A lone tyrosine, the only aromatic residue in the target chain, sits among leucines, isoleucines and charged side chains on the surface we are looking at. The target is an acetyltransferase from Cyanobacteriota, possibly just one domain of it, and the binder is an 89-residue miniprotein. Every structure and effect here comes from computation, with no binding measurements behind it.

The target sequence: MANSDNATPDTNDITPQDVADTIEELQQYRERLLNETLNTAQRAKMKKSAVLKKLEPELERIDAILEQLRNRQAELTQNN

The starting binder: SKEERVLRKVEKLLKKLKPYMKDKYIKEAKELAKKFIEAVKAGDKKKGQKYLDKIRKVLIDNIADPNSSAEAIDILTKIVKALAKALRN

The predicted pose of the binder on its target:
Amino acid sequence: MANSDNATPDTNDITPQDVADTIEELQQYRERLLNETLNTAQRAKMKKSAVLKKLEPELERIDAILEQLRNRQAELTQNN
Amino acid sequence: SKEERVLRKVEKLLKKLKPYMKDKYIKEAKELAKKFIEAVKAGDKKKGQKYLDKIRKVLIDNIADPNSSAEAIDILTKIVKALAKALRN
Repeated sequence: MANSDNATPDTNDITPQDVADTIEELQQYRERLLNETLNTAQRAKMKKSAVLKKLEPELERIDAILEQLRNRQAELTQNN
Repeated sequence: SKEERVLRKVEKLLKKLKPYMKDKYIKEAKELAKKFIEAVKAGDKKKGQKYLDKIRKVLIDNIADPNSSAEAIDILTKIVKALAKALRN
């Protein structure tokens, strides 16, 4: 109902469902990235541990963003 | 077109991401978004998903500090939402 603040950043338009959808999509992306890395290791006859170690920084950033999304989701749900 | 509206929305959101990301990565994400829209217009969902994954990777890899800014996370959420919705429809 209220368009009380038309100049505010779009952050006020975020709903708990928007965050949940993004978490799901990011988790699916993480799974695809991991599976492709393991498939590449298999085709290249590389050790899985070595290839996973190279992927580790990206997985850590994804996990950090997932944590922030979960925190954001909790904030939006708590204010309901 | 509705696809061009999505592209303009994403470009606007990318501008809001400037405090959190170097301009060269914003430019890269914008170019990928254009290719994403081309794939969606063509009905090529597989290519569209490929470009969405590339956009997500650019944003994740190059956002300055995801632990320190709810605004950046909210902008990321809006970009991903708009692109995923466009791919689904």

The binder meets the target mainly through its third and fourth helices. At each step, a script makes substitutions in the best binder so far, which we call the template, and we compare the two.

We begin with Ile60Tyr, in helix 3. The isoleucine rests against the target's Arg61, Ile62 and Ile65, with a hydrogen bond to Arg61 involving the backbone. Predicted binding is essentially unchanged, and the template stays. The tyrosine keeps Ile65 and reaches Leu26, but gives up Arg61 and Ile62, while the binder's Arg56 loses Leu26. Gains and losses probably cancel.

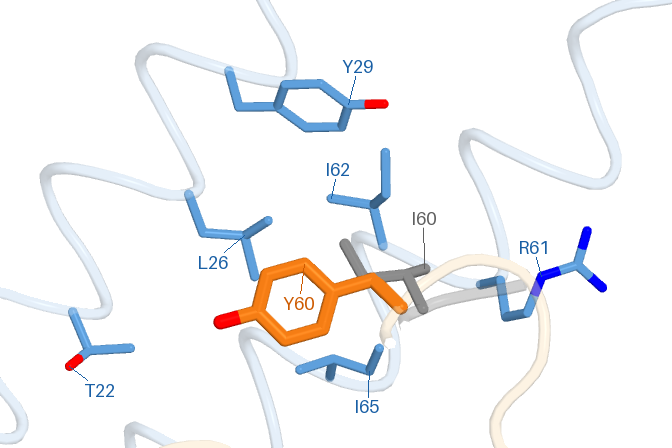
Ile60Tyr, with the old side chain in gray, the new one in orange, and target residues including Leu26, Arg61, Ile62 and Ile65 in blue. Here and below, any dashes link polar atoms that lie close in one sampled model; some don't hold up in repeat predictions, and the text doesn't count them.

Next is Lys22Asp, at a loop lysine with no lasting contact with the target. Predicted binding holds level, so we keep the lysine. The variant cannot be placed reliably, but distance from the interface may explain why reversing the charge matters so little.

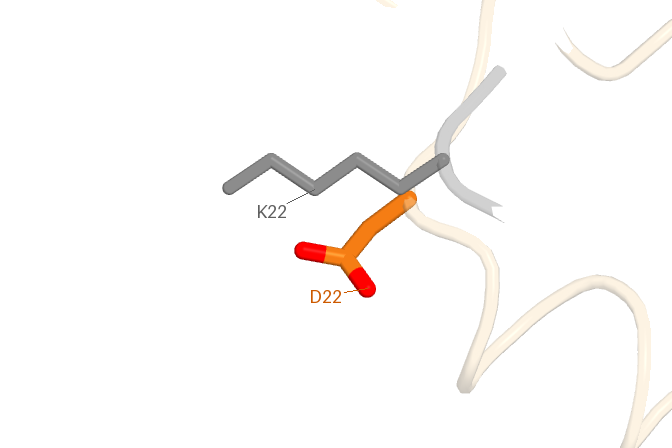
Lys22Asp, with no target residue near enough to draw.

Now take Asp61Asn with Asp74Gln. Asp61 lies near the like charge of the target's Glu58. Asp74, in helix 4, touches the target's Thr11 and Ile14 and forms a salt bridge with Arg72. Predicted binding is weaker, and the pair is dropped. With the geometry uncertain, we can only suggest that losing the bridge outweighs any relief from repulsion.

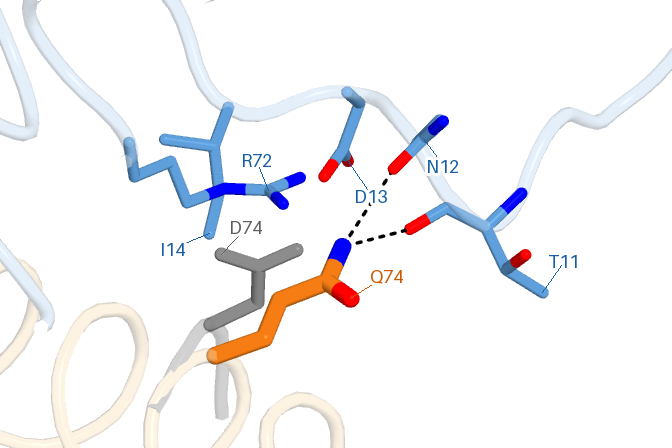
Asp74Gln beside the target's Thr11, Ile14 and Arg72.

The following step combines Asp74Gln with Asp53Val. Asp53 lies against the target's Tyr29 and pairs with Arg32. Again the prediction is for weaker binding, with no dependable model of the complex. Neither new side chain can form a salt bridge. Asp74Gln is common to both setbacks, though neither isolates it.

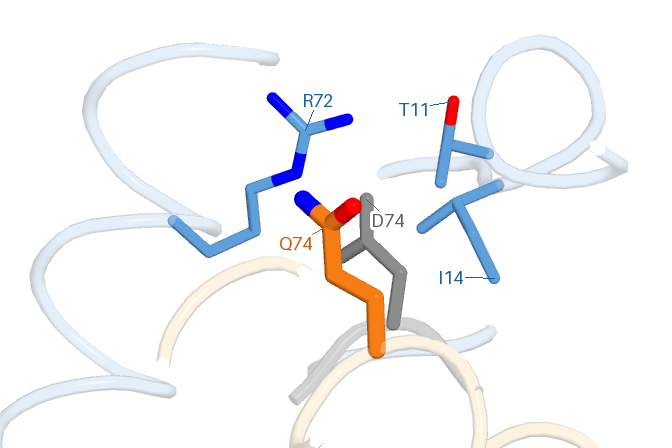
Asp74Gln, overlaid on the earlier pose, with the target's Thr11, Ile14 and Arg72.

Consider Pro66Ser with Lys78Arg. The loop proline touches the target's Ile65, and the lysine leans on Ile14. Predicted binding is stronger, and both enter the template. Arg78 keeps Ile14 and adds a hydrogen bond to the backbone of the target's Asn12. Ser66 only grazes Gln68, and the binder's Asn67 loses its hydrogen bond to that residue. Arginine's new bond could help, as could a more flexible loop; this step cannot separate them.

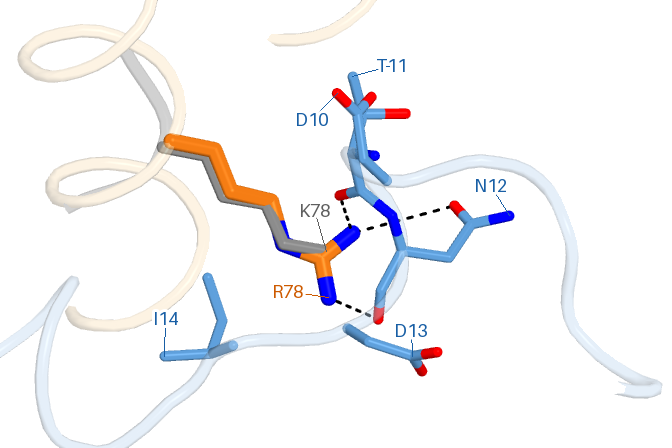
Lys78Arg beside the target's loop from Asp10 to Ile14.

With Asp74Pro, we replace the aspartate that touches the target's Ile14 and bridges to Arg72. This weakens predicted binding and is set aside. The new contacts are unclear, but proline removes the charge and lacks the backbone hydrogen a helix needs, and either could matter.

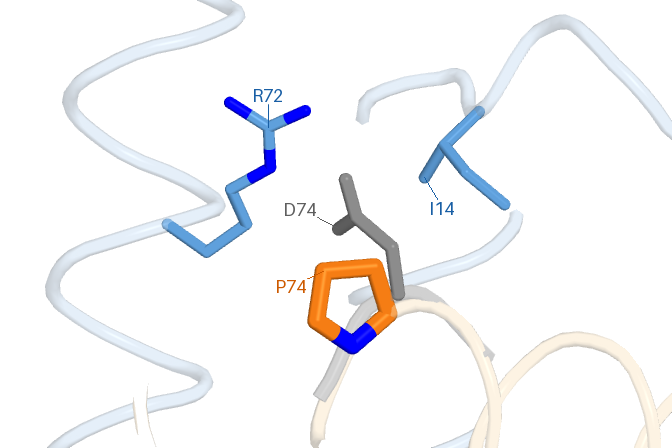
Asp74Pro, overlaid on the earlier pose, with the target's Ile14 and Arg72.

Back in helix 3, Lys57Met changes the salt-bridge partner of the target's Glu58. The result is weaker predicted binding, so lysine stays. The variant's position is uncertain; methionine has a similar reach, but presumably cannot replace the charged tip.

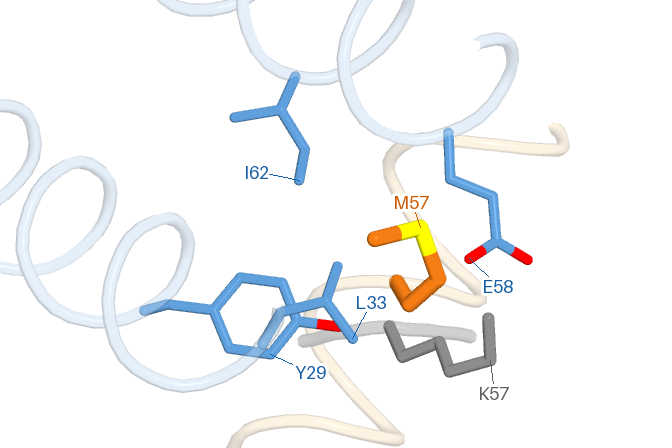
Lys57Met among the target's Tyr29, Leu33, Glu58 and Ile62.

Lys81Tyr alters a helix 4 residue that lies against the target's Asp18 and pairs with its charge. Predicted binding is far weaker, and the substitution is discarded. No trustworthy arrangement emerges. A rigid, neutral ring is probably a poor exchange for a flexible cation on this acidic patch.

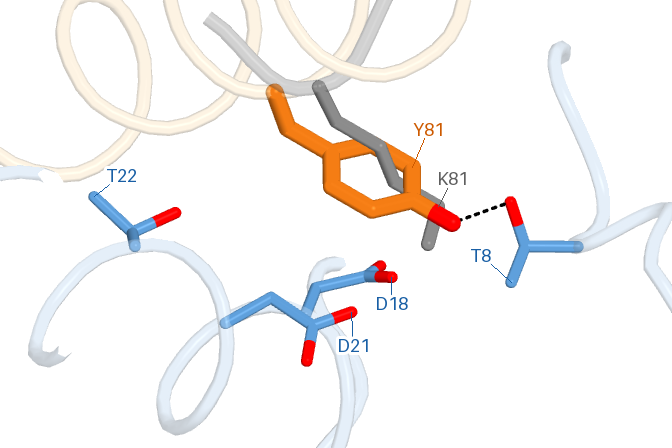
Lys81Tyr near the target's Asp18, Asp21 and Thr22.

Lys57Glu returns to the lysine paired with the target's Glu58. Binding is predicted to weaken, leaving the template as it is. We cannot read the new contacts, but an attraction is likely lost, and two acids may now face each other.

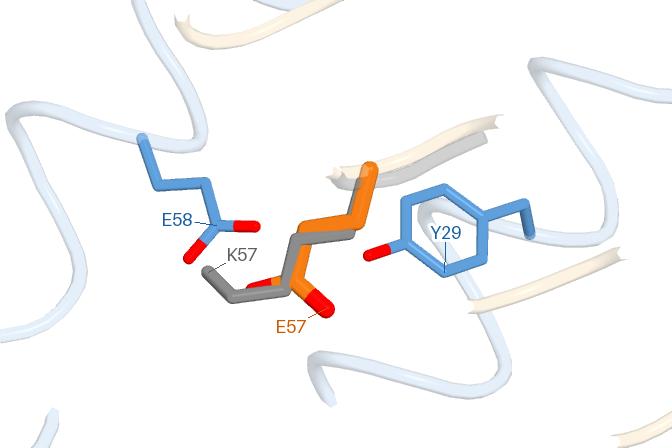
Lys57Glu with the target's Tyr29 and Glu58.

Then come Thr77Leu and Arg78Met together. Thr77 touches the target's Ile14 and Asp18, while Arg78 touches Ile14 and bonds to the Asn12 backbone. Predicted binding weakens, and neither is kept. Without a reliable structure, two explanations remain open: leucine may be too large, and methionine cannot donate that hydrogen bond.

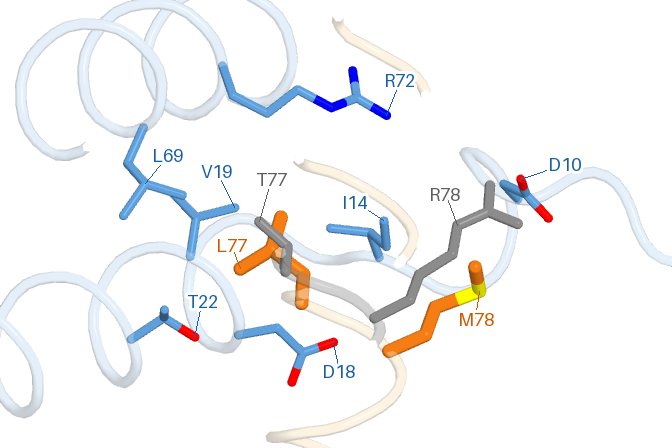
Thr77Leu and Arg78Met, with target residues including Ile14, Asp18, Val19 and Thr22.

Another pair is Gln49Arg and Ile73Trp. In the template, Gln49 touches the target's Arg32, and Ile73 sits against Gln68 and Leu69. Here predicted binding is much weaker, so we drop both. The complex is poorly defined. Arginine may repel Arg32, tryptophan may crowd the target's helix, or both.

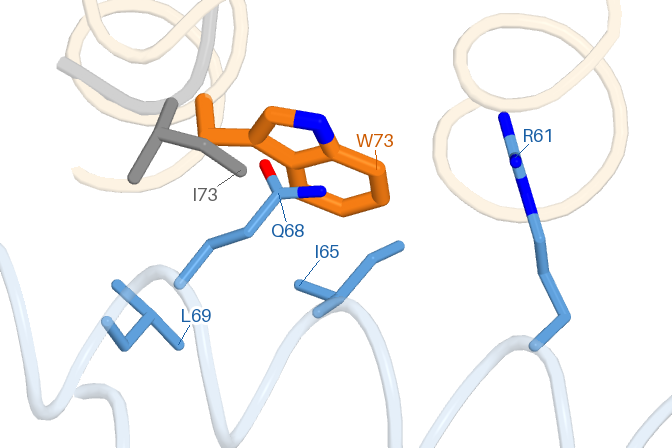
Ile73Trp, overlaid on the earlier pose, with the target's Arg61, Ile65, Gln68 and Leu69.

What about Lys57Arg, at the bridge to the target's Glu58? Predicted binding is weaker, and lysine remains. No dependable contacts explain this. Since neutral, acidic and basic replacements all lose ground, the position seems to need lysine's shape as well as its charge.

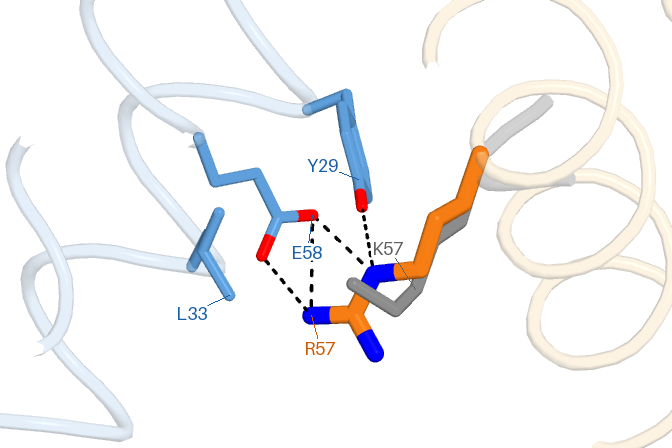
Lys57Arg near the target's Tyr29, Leu33 and Glu58.

Asp74Ser revisits the contact with the target's Ile14 and Arg72. It gives weaker predicted binding and is not retained. Its placement is uncertain too, but every replacement tried here removes the negative charge, which points to the Arg72 bridge as the likely common loss.

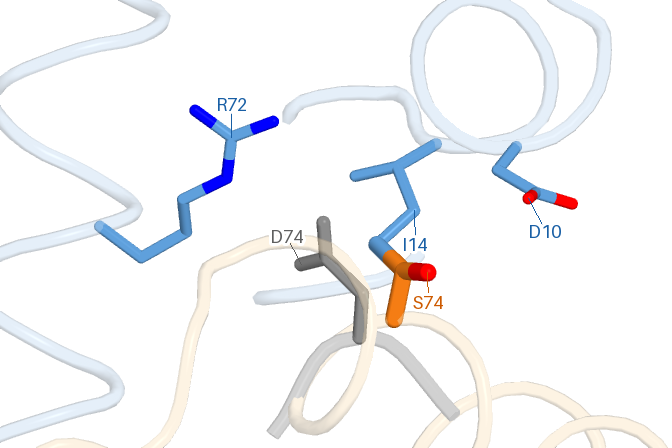
Asp74Ser with the target's Asp10, Ile14 and Arg72.

Now Thr77Val, at the threonine touching the target's Ile14 and Asp18. Predicted binding grows stronger, and valine joins the template. It keeps those contacts and adds Thr22, while the binder's Ser68 gains a hydrogen bond to the target's Gln68. Valine trades a hydroxyl for a methyl at almost the same size, which probably suits a snug, largely nonpolar spot.

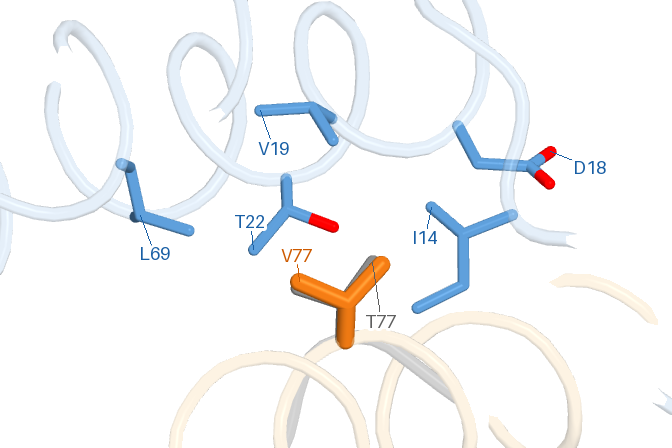
Thr77Val among the target's Ile14, Asp18, Val19, Thr22 and Leu69.

Val77Tyr replaces that valine where it meets the target's Ile14, Asp18 and Thr22. The prediction is for far weaker binding, so valine stays. The variant has no well-defined fit. The ring probably exceeds the available space, consistent with our suspicion about leucine.

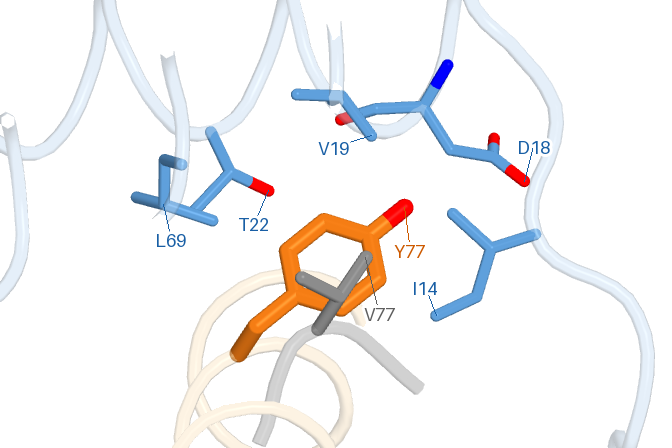
Val77Tyr among the target's Ile14, Asp18, Val19, Thr22 and Leu69.

Ser66Pro restores the original loop residue in place of a serine that now makes no persistent target contact. Predicted binding is weaker, and we keep serine. Proline regains the target's Ile65, but the binder's Ser68 loses its bond to Gln68. So serine helps in this template, perhaps by letting the loop settle more favorably.

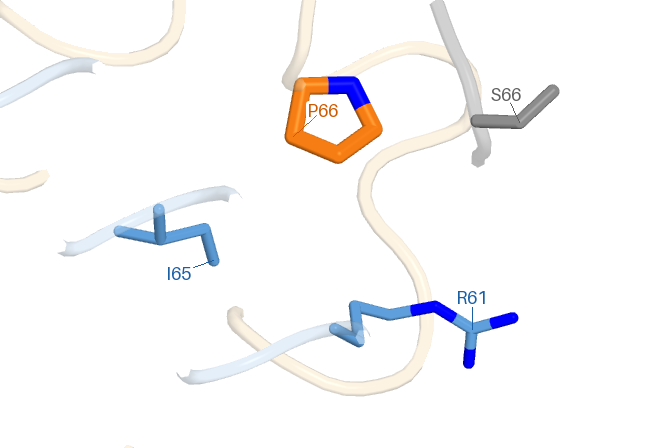
Ser66Pro, with the old binder overlaid on the new pose, near the target's Arg61 and Ile65.

Arg56Ile changes a helix 3 arginine that bridges to the target's Glu25, lies against Leu26 and Tyr29, and sits near the like charge of Arg32. Predicted binding is far stronger, and this becomes the template. Isoleucine keeps Leu26 and Tyr29. Elsewhere, the binder's Gln49 gains contact with Arg32 and its Val80 with Thr22 and Glu25, although Ser68 loses its hydrogen bond. Nonpolar packing and relief from repulsion apparently outweigh the lost bridge.

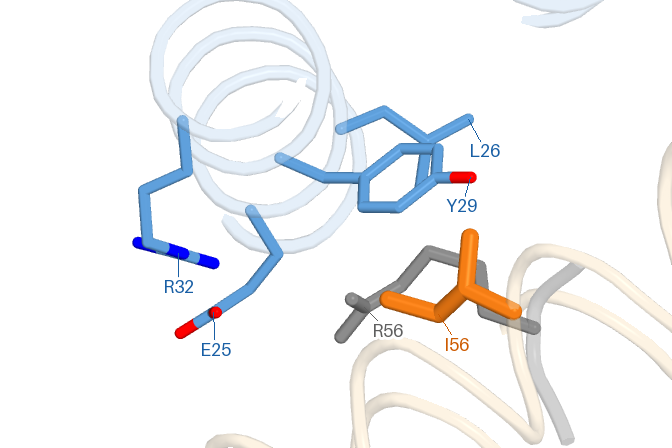
Arg56Ile with the target's Glu25, Leu26, Tyr29 and Arg32.

That is the best design overall, carrying Arg56Ile, Pro66Ser, Thr77Val and Lys78Arg. Its predicted binding is far stronger than the starting binder's, and its interface is modelled with confidence.

The final binder: SKEERVLRKVEKLLKKLKPYMKDKYIKEAKELAKKFIEAVKAGDKKKGQKYLDKIIKVLIDNIADSNSSAEAIDILVRIVKALAKALRN

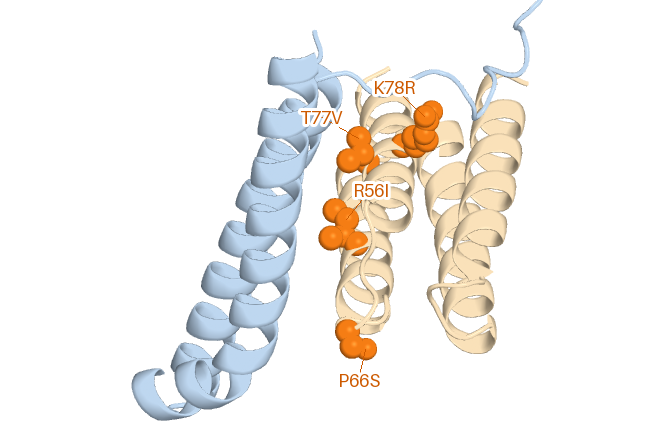
The final complex, with the target pale blue, the binder pale orange, and side chains that differ from the start as orange spheres.

So what does this target want? The predictions favor compact, branched, nonpolar side chains at the heart of the interface: the binder's Ile56 against the target's Leu26 and Tyr29, and Val77 against Ile14, Asp18, Val19 and Thr22. Position 60, facing the target's Ile65, accepts isoleucine or tyrosine.

Around these, they favor matched charges: the binder's Lys57 for Glu58, Asp74 for Arg72, and Lys81 for Asp18. Serine is preferred to proline at binder position 66. The binder's Asp53, Ile73 and Arg78 also look worth keeping, though they were changed only in pairs. What the predictions discourage is breaking those three salt bridges, exchanging Lys57 even for arginine, placing a bulky ring at 77 or 81, and probably putting positive charge close to the target's Arg32.